# Designing a minibinder for a Solanum GST C-terminal domain-containing protein

Target sequence: MCHQLMGAMYKVCYGKGEEKEKGCDETFEVLKYLDNELQNKKFFGGDNIGFIDIVASYIALWFGAIQEAIGMELLTKQKFPRLSKWIDEFLCCRIVKENLPNREVLVPLYKAQFAAATQKVSS

Starting minibinder: SELEREFFARQGRDLLRFMERVADQAERDPDSELPPEVIEDLKLALRIIERLRALLDGGEVSVFMIFDAAYEVLERRRNQ

Predicted complex (target, then binder):
């Protein structure tokens, strides 16, 4: 599942046409699986943050910054309500908030990274 | 492929840094929101990642390496 998400996001960010569409479909599949896995739990670890939640922090911050940087709405509250609630809960935890980078810093950095890559001429 | 490698390495470094910071703070903060077993799992994953990096002569961590380490930690718990 985790390898699928990373490969899918690469296709979404750098792929073209059919490859990009496949990346979007694969991303949707992984996010839907995780949304269903939460059911009524506050965290993947249950009532408290578990080890899985810490590893899944990629989805809580970096995924959102990346999708904003590329102008896409893959992860939305309408499509993934449980996962979106999880993101809000996770980012509000003190130990998480104090150690995660600021989203406002990440989005411009990813925009610059993707712009440089699409030019293919980085001299 | 270099572009692909840089993409996974960037995200790997960011995620690893977060995991390291959380582990460090959780050990120092008696009011940590993390249960002790979560702290132990996190530290085990970090040790696995460090060992994998050493096998690559200090090679750059990738997000796949982190997920592989996490999977090993979870499999250990399931087999207990």

Every structure and binding outcome here comes from computation, not from experiment.

## Helix 1 and the target's W62

Q: Binder D14, in helix 1, hydrogen-bonds to target W62 and rests against it. Would D14G outcompete the starting design?

A: Yes, it is predicted to, and it becomes the reference, the design that later trials build on and are compared with. G14 only grazes W62, and binder F18 loses that ring, but binder L15 now meets it, while F7 and R10 reach target I66 and Y110. Removing a carboxylate from beside a large aromatic ring may let the helix settle more comfortably.

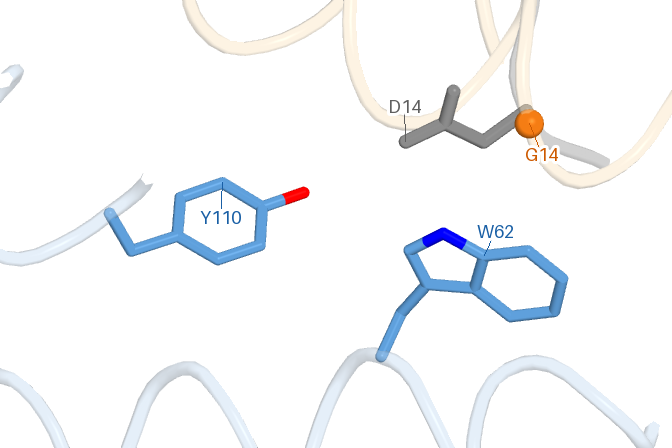
D14G beside target W62 and Y110, with the old side chain gray, the new one orange and target residues blue. These views use one predicted model apiece and draw its polar contacts as dashes; a bond that most other predictions lack is treated as absent in the text.

## Around the target's F51 and M6

Q: Binder D41, in helix 2, lies against target F51. What is the likely effect of D41N?

A: Likely a large loss in binding, so D41 stays. N41 still touches F51, while distant helix 1 contacts shift, including the loss of target A117 and Y110. The swap removes a negative charge with little change in shape, but the contacts do not explain so large a drop.

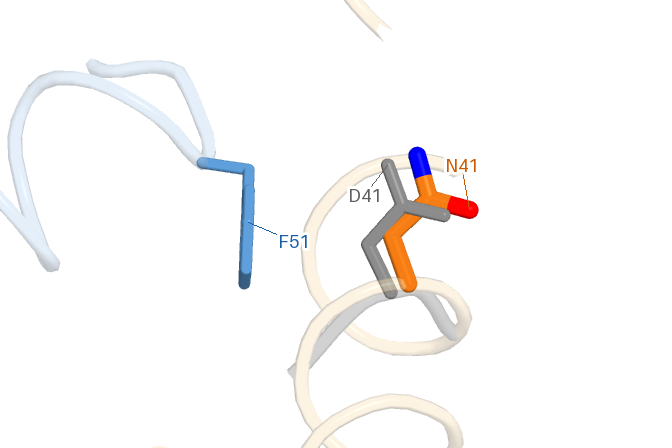
D41N with target F51.

Q: Binder R17 in helix 1 has no stable partner, loop residue E33 hydrogen-bonds to the backbone of target R94, and V63 in helix 3 touches target M6. What affinity change is expected for R17A/E33D/V63I?

A: None to speak of is predicted, and the reference stands. A17 makes no lasting contact, the shorter D33 loses the hydrogen bond, and I63 keeps M6. That bond appears dispensable in this combination.

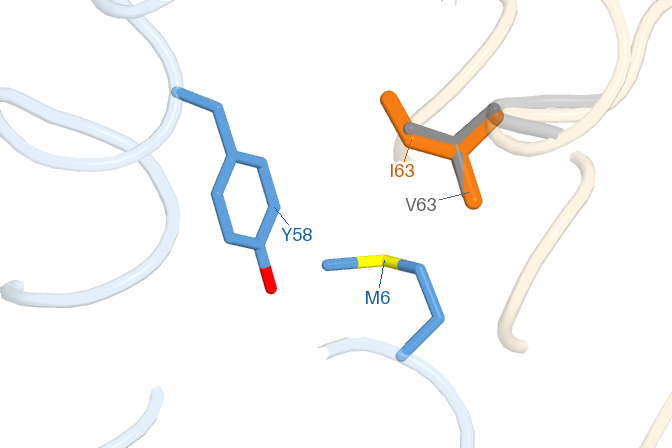
V63I with target M6 and Y58.

## Helix 1 and its neighbours

Q: Binder F18 nestles among target S57, F90, V96, N99 and L100, M19 brushes target I54, and L42 in helix 2 covers target F51 and I54. Would you expect F18W/M19R/L42K to help the binder engage?

A: No, it should hinder engagement severely, and it is dropped. No reliable bound arrangement emerges, so there are no new contacts to read. A larger ring and new positive charges may be hard to fit against this mostly nonpolar surface, though no single mutation can be blamed.

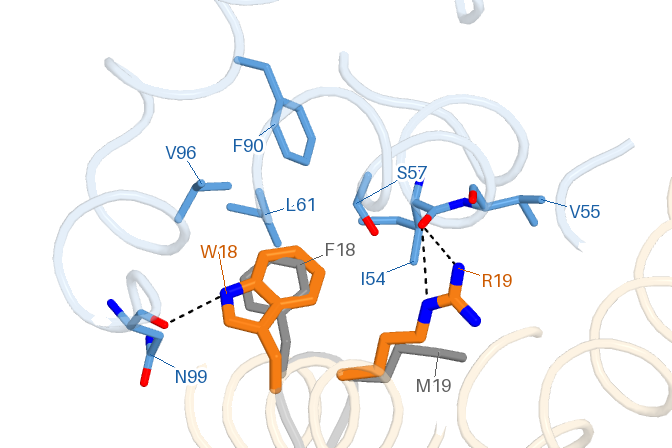
F18W/M19R among target residues including I54, S57, F90, V96 and N99.

Q: Binder R10 touches target Y110 and hydrogen-bonds to Q113, while binder L15 meets target W62 and V63 meets target M6. Does R10K/L15I/V63F retain, exceed or fall short of the reference's binding?

A: It is predicted to fall short, and is set aside. K10 touches Q113 but loses the hydrogen bond and Y110. I15 and F63 both add target Y58, yet binder F67 loses M6. Lysine's poorer hydrogen-bonding reach or crowding by F63 could be responsible.

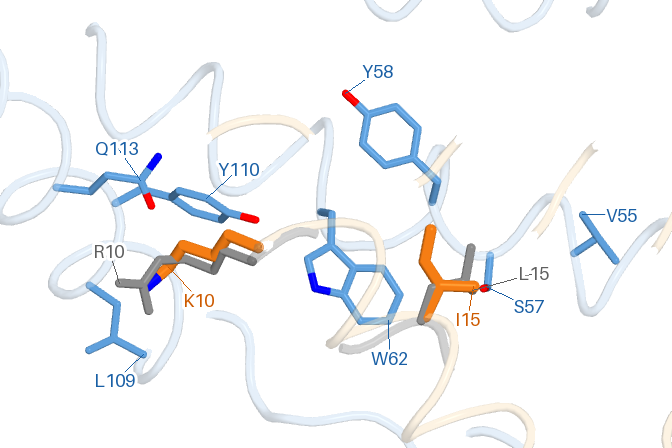
L15I/R10K near target Y58, W62, Y110 and Q113.

Q: Binder F7 lies among target M9, Y10, C13, Y14, I66 and F114. Is F7Y affinity-enhancing, affinity-reducing or affinity-neutral?

A: Affinity-neutral in the prediction, so F7 stays. Y7 keeps all those neighbours except M9. The shared ring probably does the packing, and the added hydroxyl finds no hydrogen bond with the target.

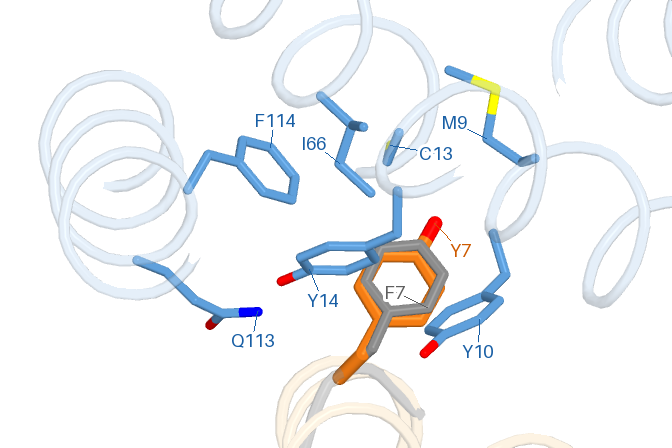
F7Y among target residues including Y10, C13, Y14, I66 and F114.

## The F51 patch and the outer positions

Q: Binder L74, in helix 3, rests on target F51 and I52. Would L74V outcompete the reference?

A: Plausibly not; the two are modelled as evenly matched, and the reference is unchanged. V74 reaches the same residues, suggesting that a smaller aliphatic side chain covers this spot adequately.

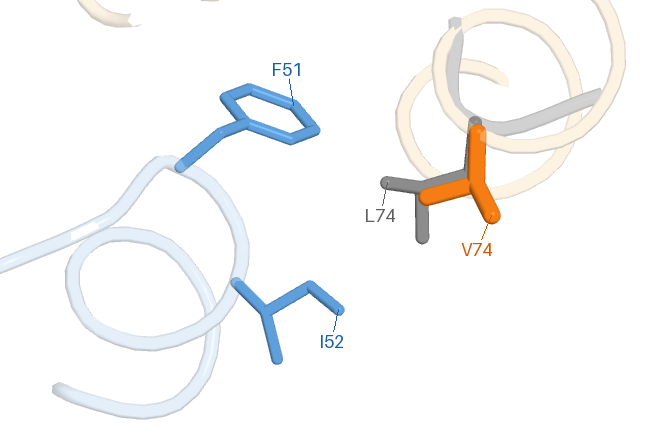
L74V with target F51 and I52.

Q: Binder L3 in helix 1 touches target Y14 and A117, L42 covers target F51 and I54, and A70 in helix 3 sits against target F51 and V55. What is the likely effect of L3Q/L42R/A70E?

A: Likely a large loss in binding, and none is kept. Q3 holds Y14 and hydrogen-bonds to target Y10, but R42 and E70 lose their hold on the target. Charged groups are costly to bury, so they probably suit the F51 patch poorly. Both variants with a positive charge at 42 fare badly, although neither isolates it.

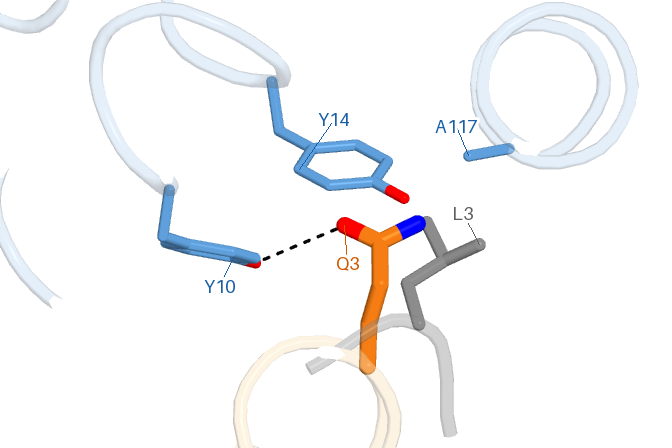
L3Q with target Y10, Y14 and A117.

Q: Binder D57 sits in a loop with no lasting target contact. What affinity change is expected for D57E?

A: Essentially none is predicted, so D57 remains. E57 also stays clear of the target, and a slightly longer side chain of the same charge presumably changes little.

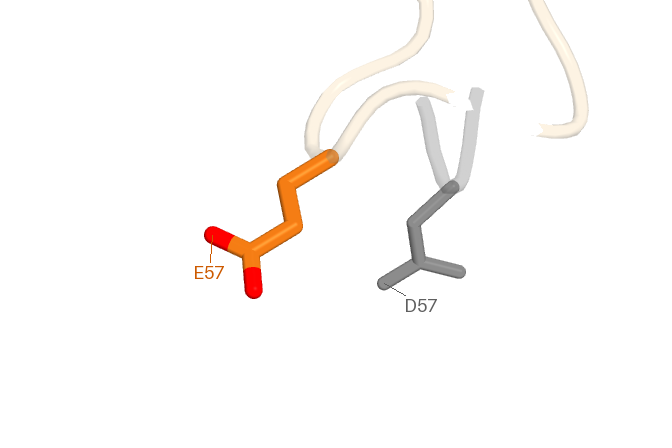
D57E, with no target residue close enough to draw.

## The face of helix 1

Q: Binder E4 touches target Y10, F7 lies in the cluster around target Y10, Y14 and F114, and F18 occupies the site around target F90, V96 and L100. Would you expect E4A/F7M/F18T to help engagement?

A: No, predicted engagement seems unaffected, and the reference stands. A4 touches Y10 and Y14, M7 meets Y14, Q113 and F114, and T18 touches L100 and hydrogen-bonds to the backbone of target N99. The hydrogen bond to Q113 passes from binder R10 to the backbone of L3. New interactions may offset the lost aromatic packing, so neither phenylalanine looks indispensable.

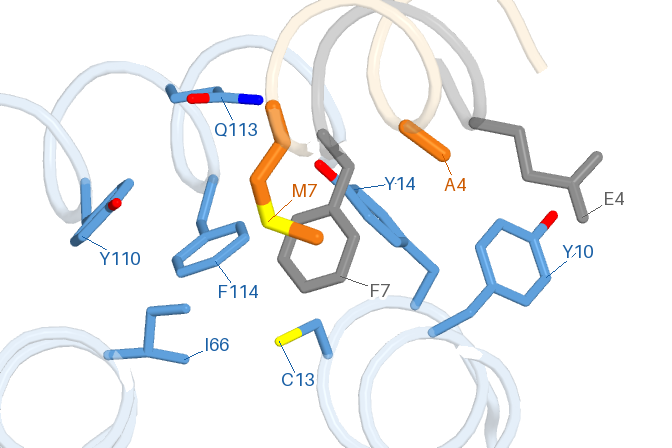
F7M/E4A near target Y10, Y14, Q113 and F114.

Q: Binder Q11 hydrogen-bonds to target Y58 and touches Y58 and I66, L55 in helix 2 has no stable partner, and L74 rests on target F51 and I52. Does Q11E/L55R/L74V retain, exceed or fall short of the reference's binding?

A: It is predicted to exceed it, and all three mutations join D14G in the new reference. E11 hydrogen-bonds to both Y58 and target Y110, packing against them and M6. R55 has no lasting contact, and V74 keeps its partners. A carboxylate is a good acceptor for tyrosine hydroxyls, and L74V alone made no difference, so Q11E is the likeliest cause, though it is not tested separately.

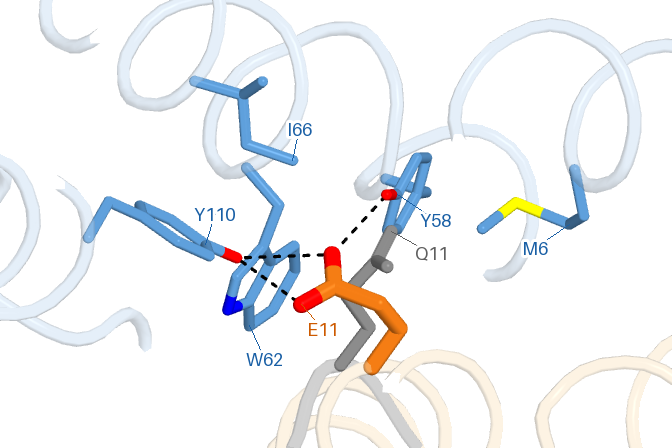
Q11E with target M6, Y58, W62, I66 and Y110.

## Helix 3 and the target's I95 to N99 stretch

Q: Binder R76, in helix 3, makes no persistent target contact. Is R76A affinity-enhancing, affinity-reducing or affinity-neutral?

A: It is computed to be neutral, and R76 stays. A76 has no partner either, so this positive charge seems to contribute little to the interface.

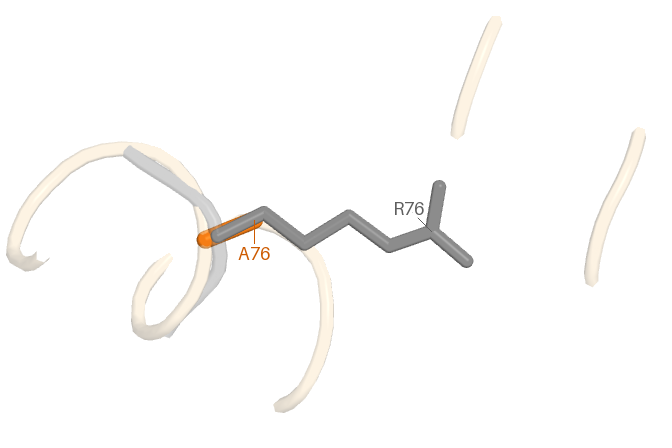
R76A, with no target residue within drawing range.

Q: In helix 1, binder V22 touches target I95 and N99, and Q25 hydrogen-bonds to target E98 and N99; binder V74 rests on target F51 and I52. Would V22H/Q25S/V74Y outcompete the reference?

A: No, it would plausibly lose by a wide margin, and it is discarded. H22 adds target I54 and V96, but binder F18 loses V96, and S25 and Y74 make no lasting contact. Binder D29 also comes near the like-charged E98. Serine is probably too short for glutamine's hydrogen bonds, and the rings may fit poorly where valines sat, but the effects cannot be separated.

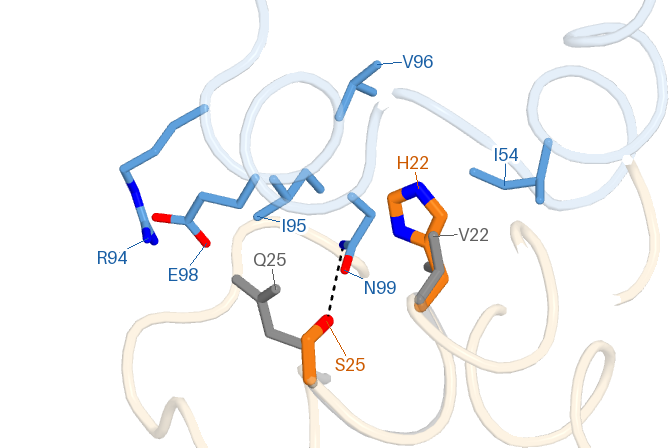
V22H/Q25S near target I54, I95, V96, E98 and N99.

Q: Binder R21, in helix 1, hydrogen-bonds to the backbone of target E98 and N99 and leans on N99. What is the likely effect of R21A?

A: Likely a loss in binding, so R21 stays. A21 still touches N99, but a methyl group cannot donate hydrogen bonds to backbone carbonyls. That may account for the drop in this variant.

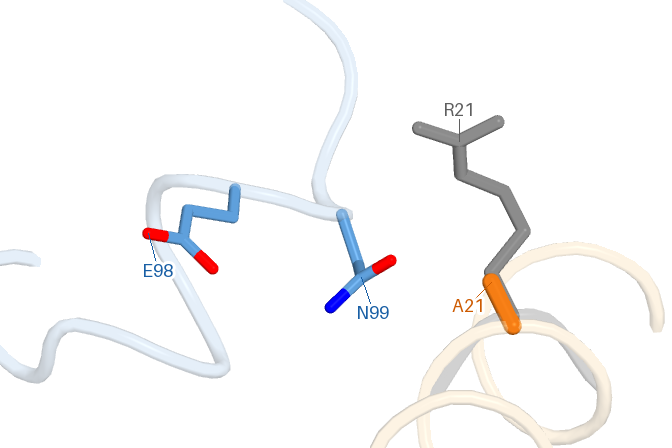
R21A with target E98 and N99.

Q: Binder V63 touches target M6. What affinity change is expected for V63I on its own?

A: No real change is predicted, and V63 is kept. I63 meets the same methionine, and its extra carbon apparently adds nothing useful, in keeping with R17A/E33D/V63I.

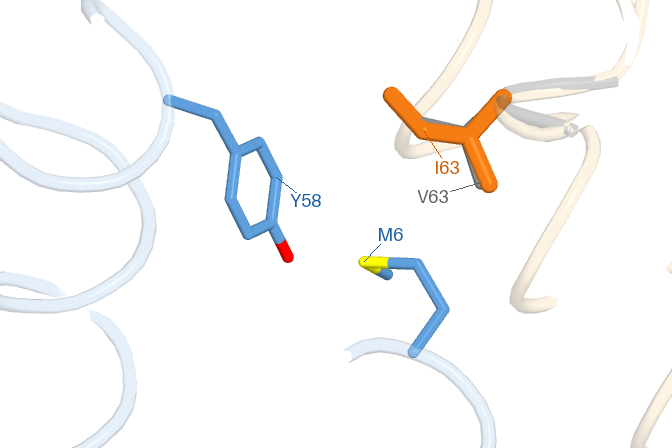
V63I beside target M6 and Y58.

Q: Binder R21 bonds to the backbone of target E98 and N99, K43 in helix 2 has no stable partner, and V63 touches target M6. Would you expect R21A/K43R/V63I to help engagement?

A: No, modelled engagement seems unaffected, and the reference stands. A21 again loses the hydrogen bonds, R43 makes no lasting contact, and I63 keeps M6. Binder Q25 gains a contact with target I95, which might compensate, but the contacts do not clearly explain the difference from R21A alone. The value of R21 is therefore uncertain.

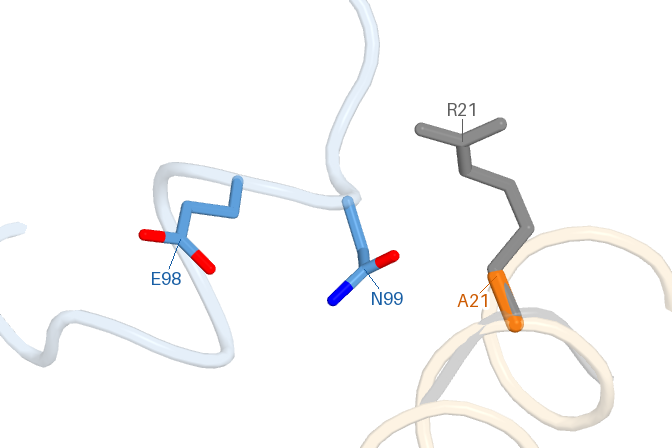
R21A, from the combined variant, with target E98 and N99.

## The whole interface

The best design carries Q11E/D14G/L55R/L74V. It is predicted to bind better than the start, with a confidently modelled interface.

Final sequence: SELEREFFAREGRGLLRFMERVADQAERDPDSELPPEVIEDLKLALRIIERLRARLDGGEVSVFMIFDAAYEVVERRRNQ

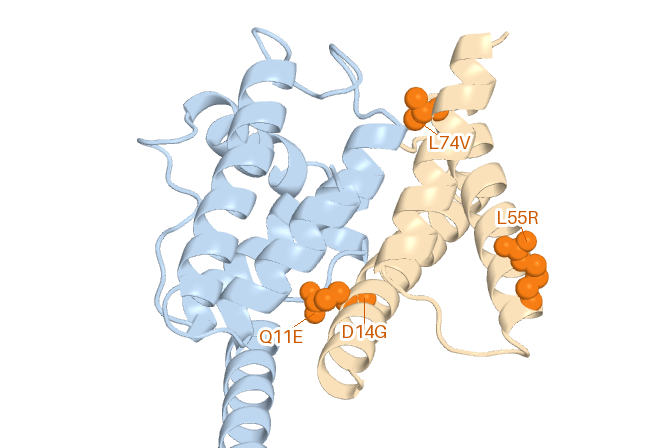
The final complex, with the target pale blue, the binder pale orange and side chains that differ from the start as orange spheres.

The predictions favor nonpolar cover for the target's F51 patch: binder L42, a small residue at 70, and valine or leucine at 74. Binder F8, V63, F64 and F67 surround target M6, with isoleucine equally acceptable at 63. Binder F7 and F18 pack extensively, although tyrosine at 7 is tolerated, as are M7 and T18 together with A4.

Along helix 1, the predictions favor glycine over aspartate at 14 and probably glutamate at 11, between target Y58 and Y110. They support keeping R10 for target Q113, and V22, Q25 and, less certainly, R21 for the I95 to N99 stretch. Binder positions 57 and 76 tolerate the changes tried.

The clearest single mutation to avoid is D41N. On the weaker evidence of combined mutations, the predictions also disfavor charges at 19, 42 and 70, tryptophan at 18, and rings at 22, 63 and 74.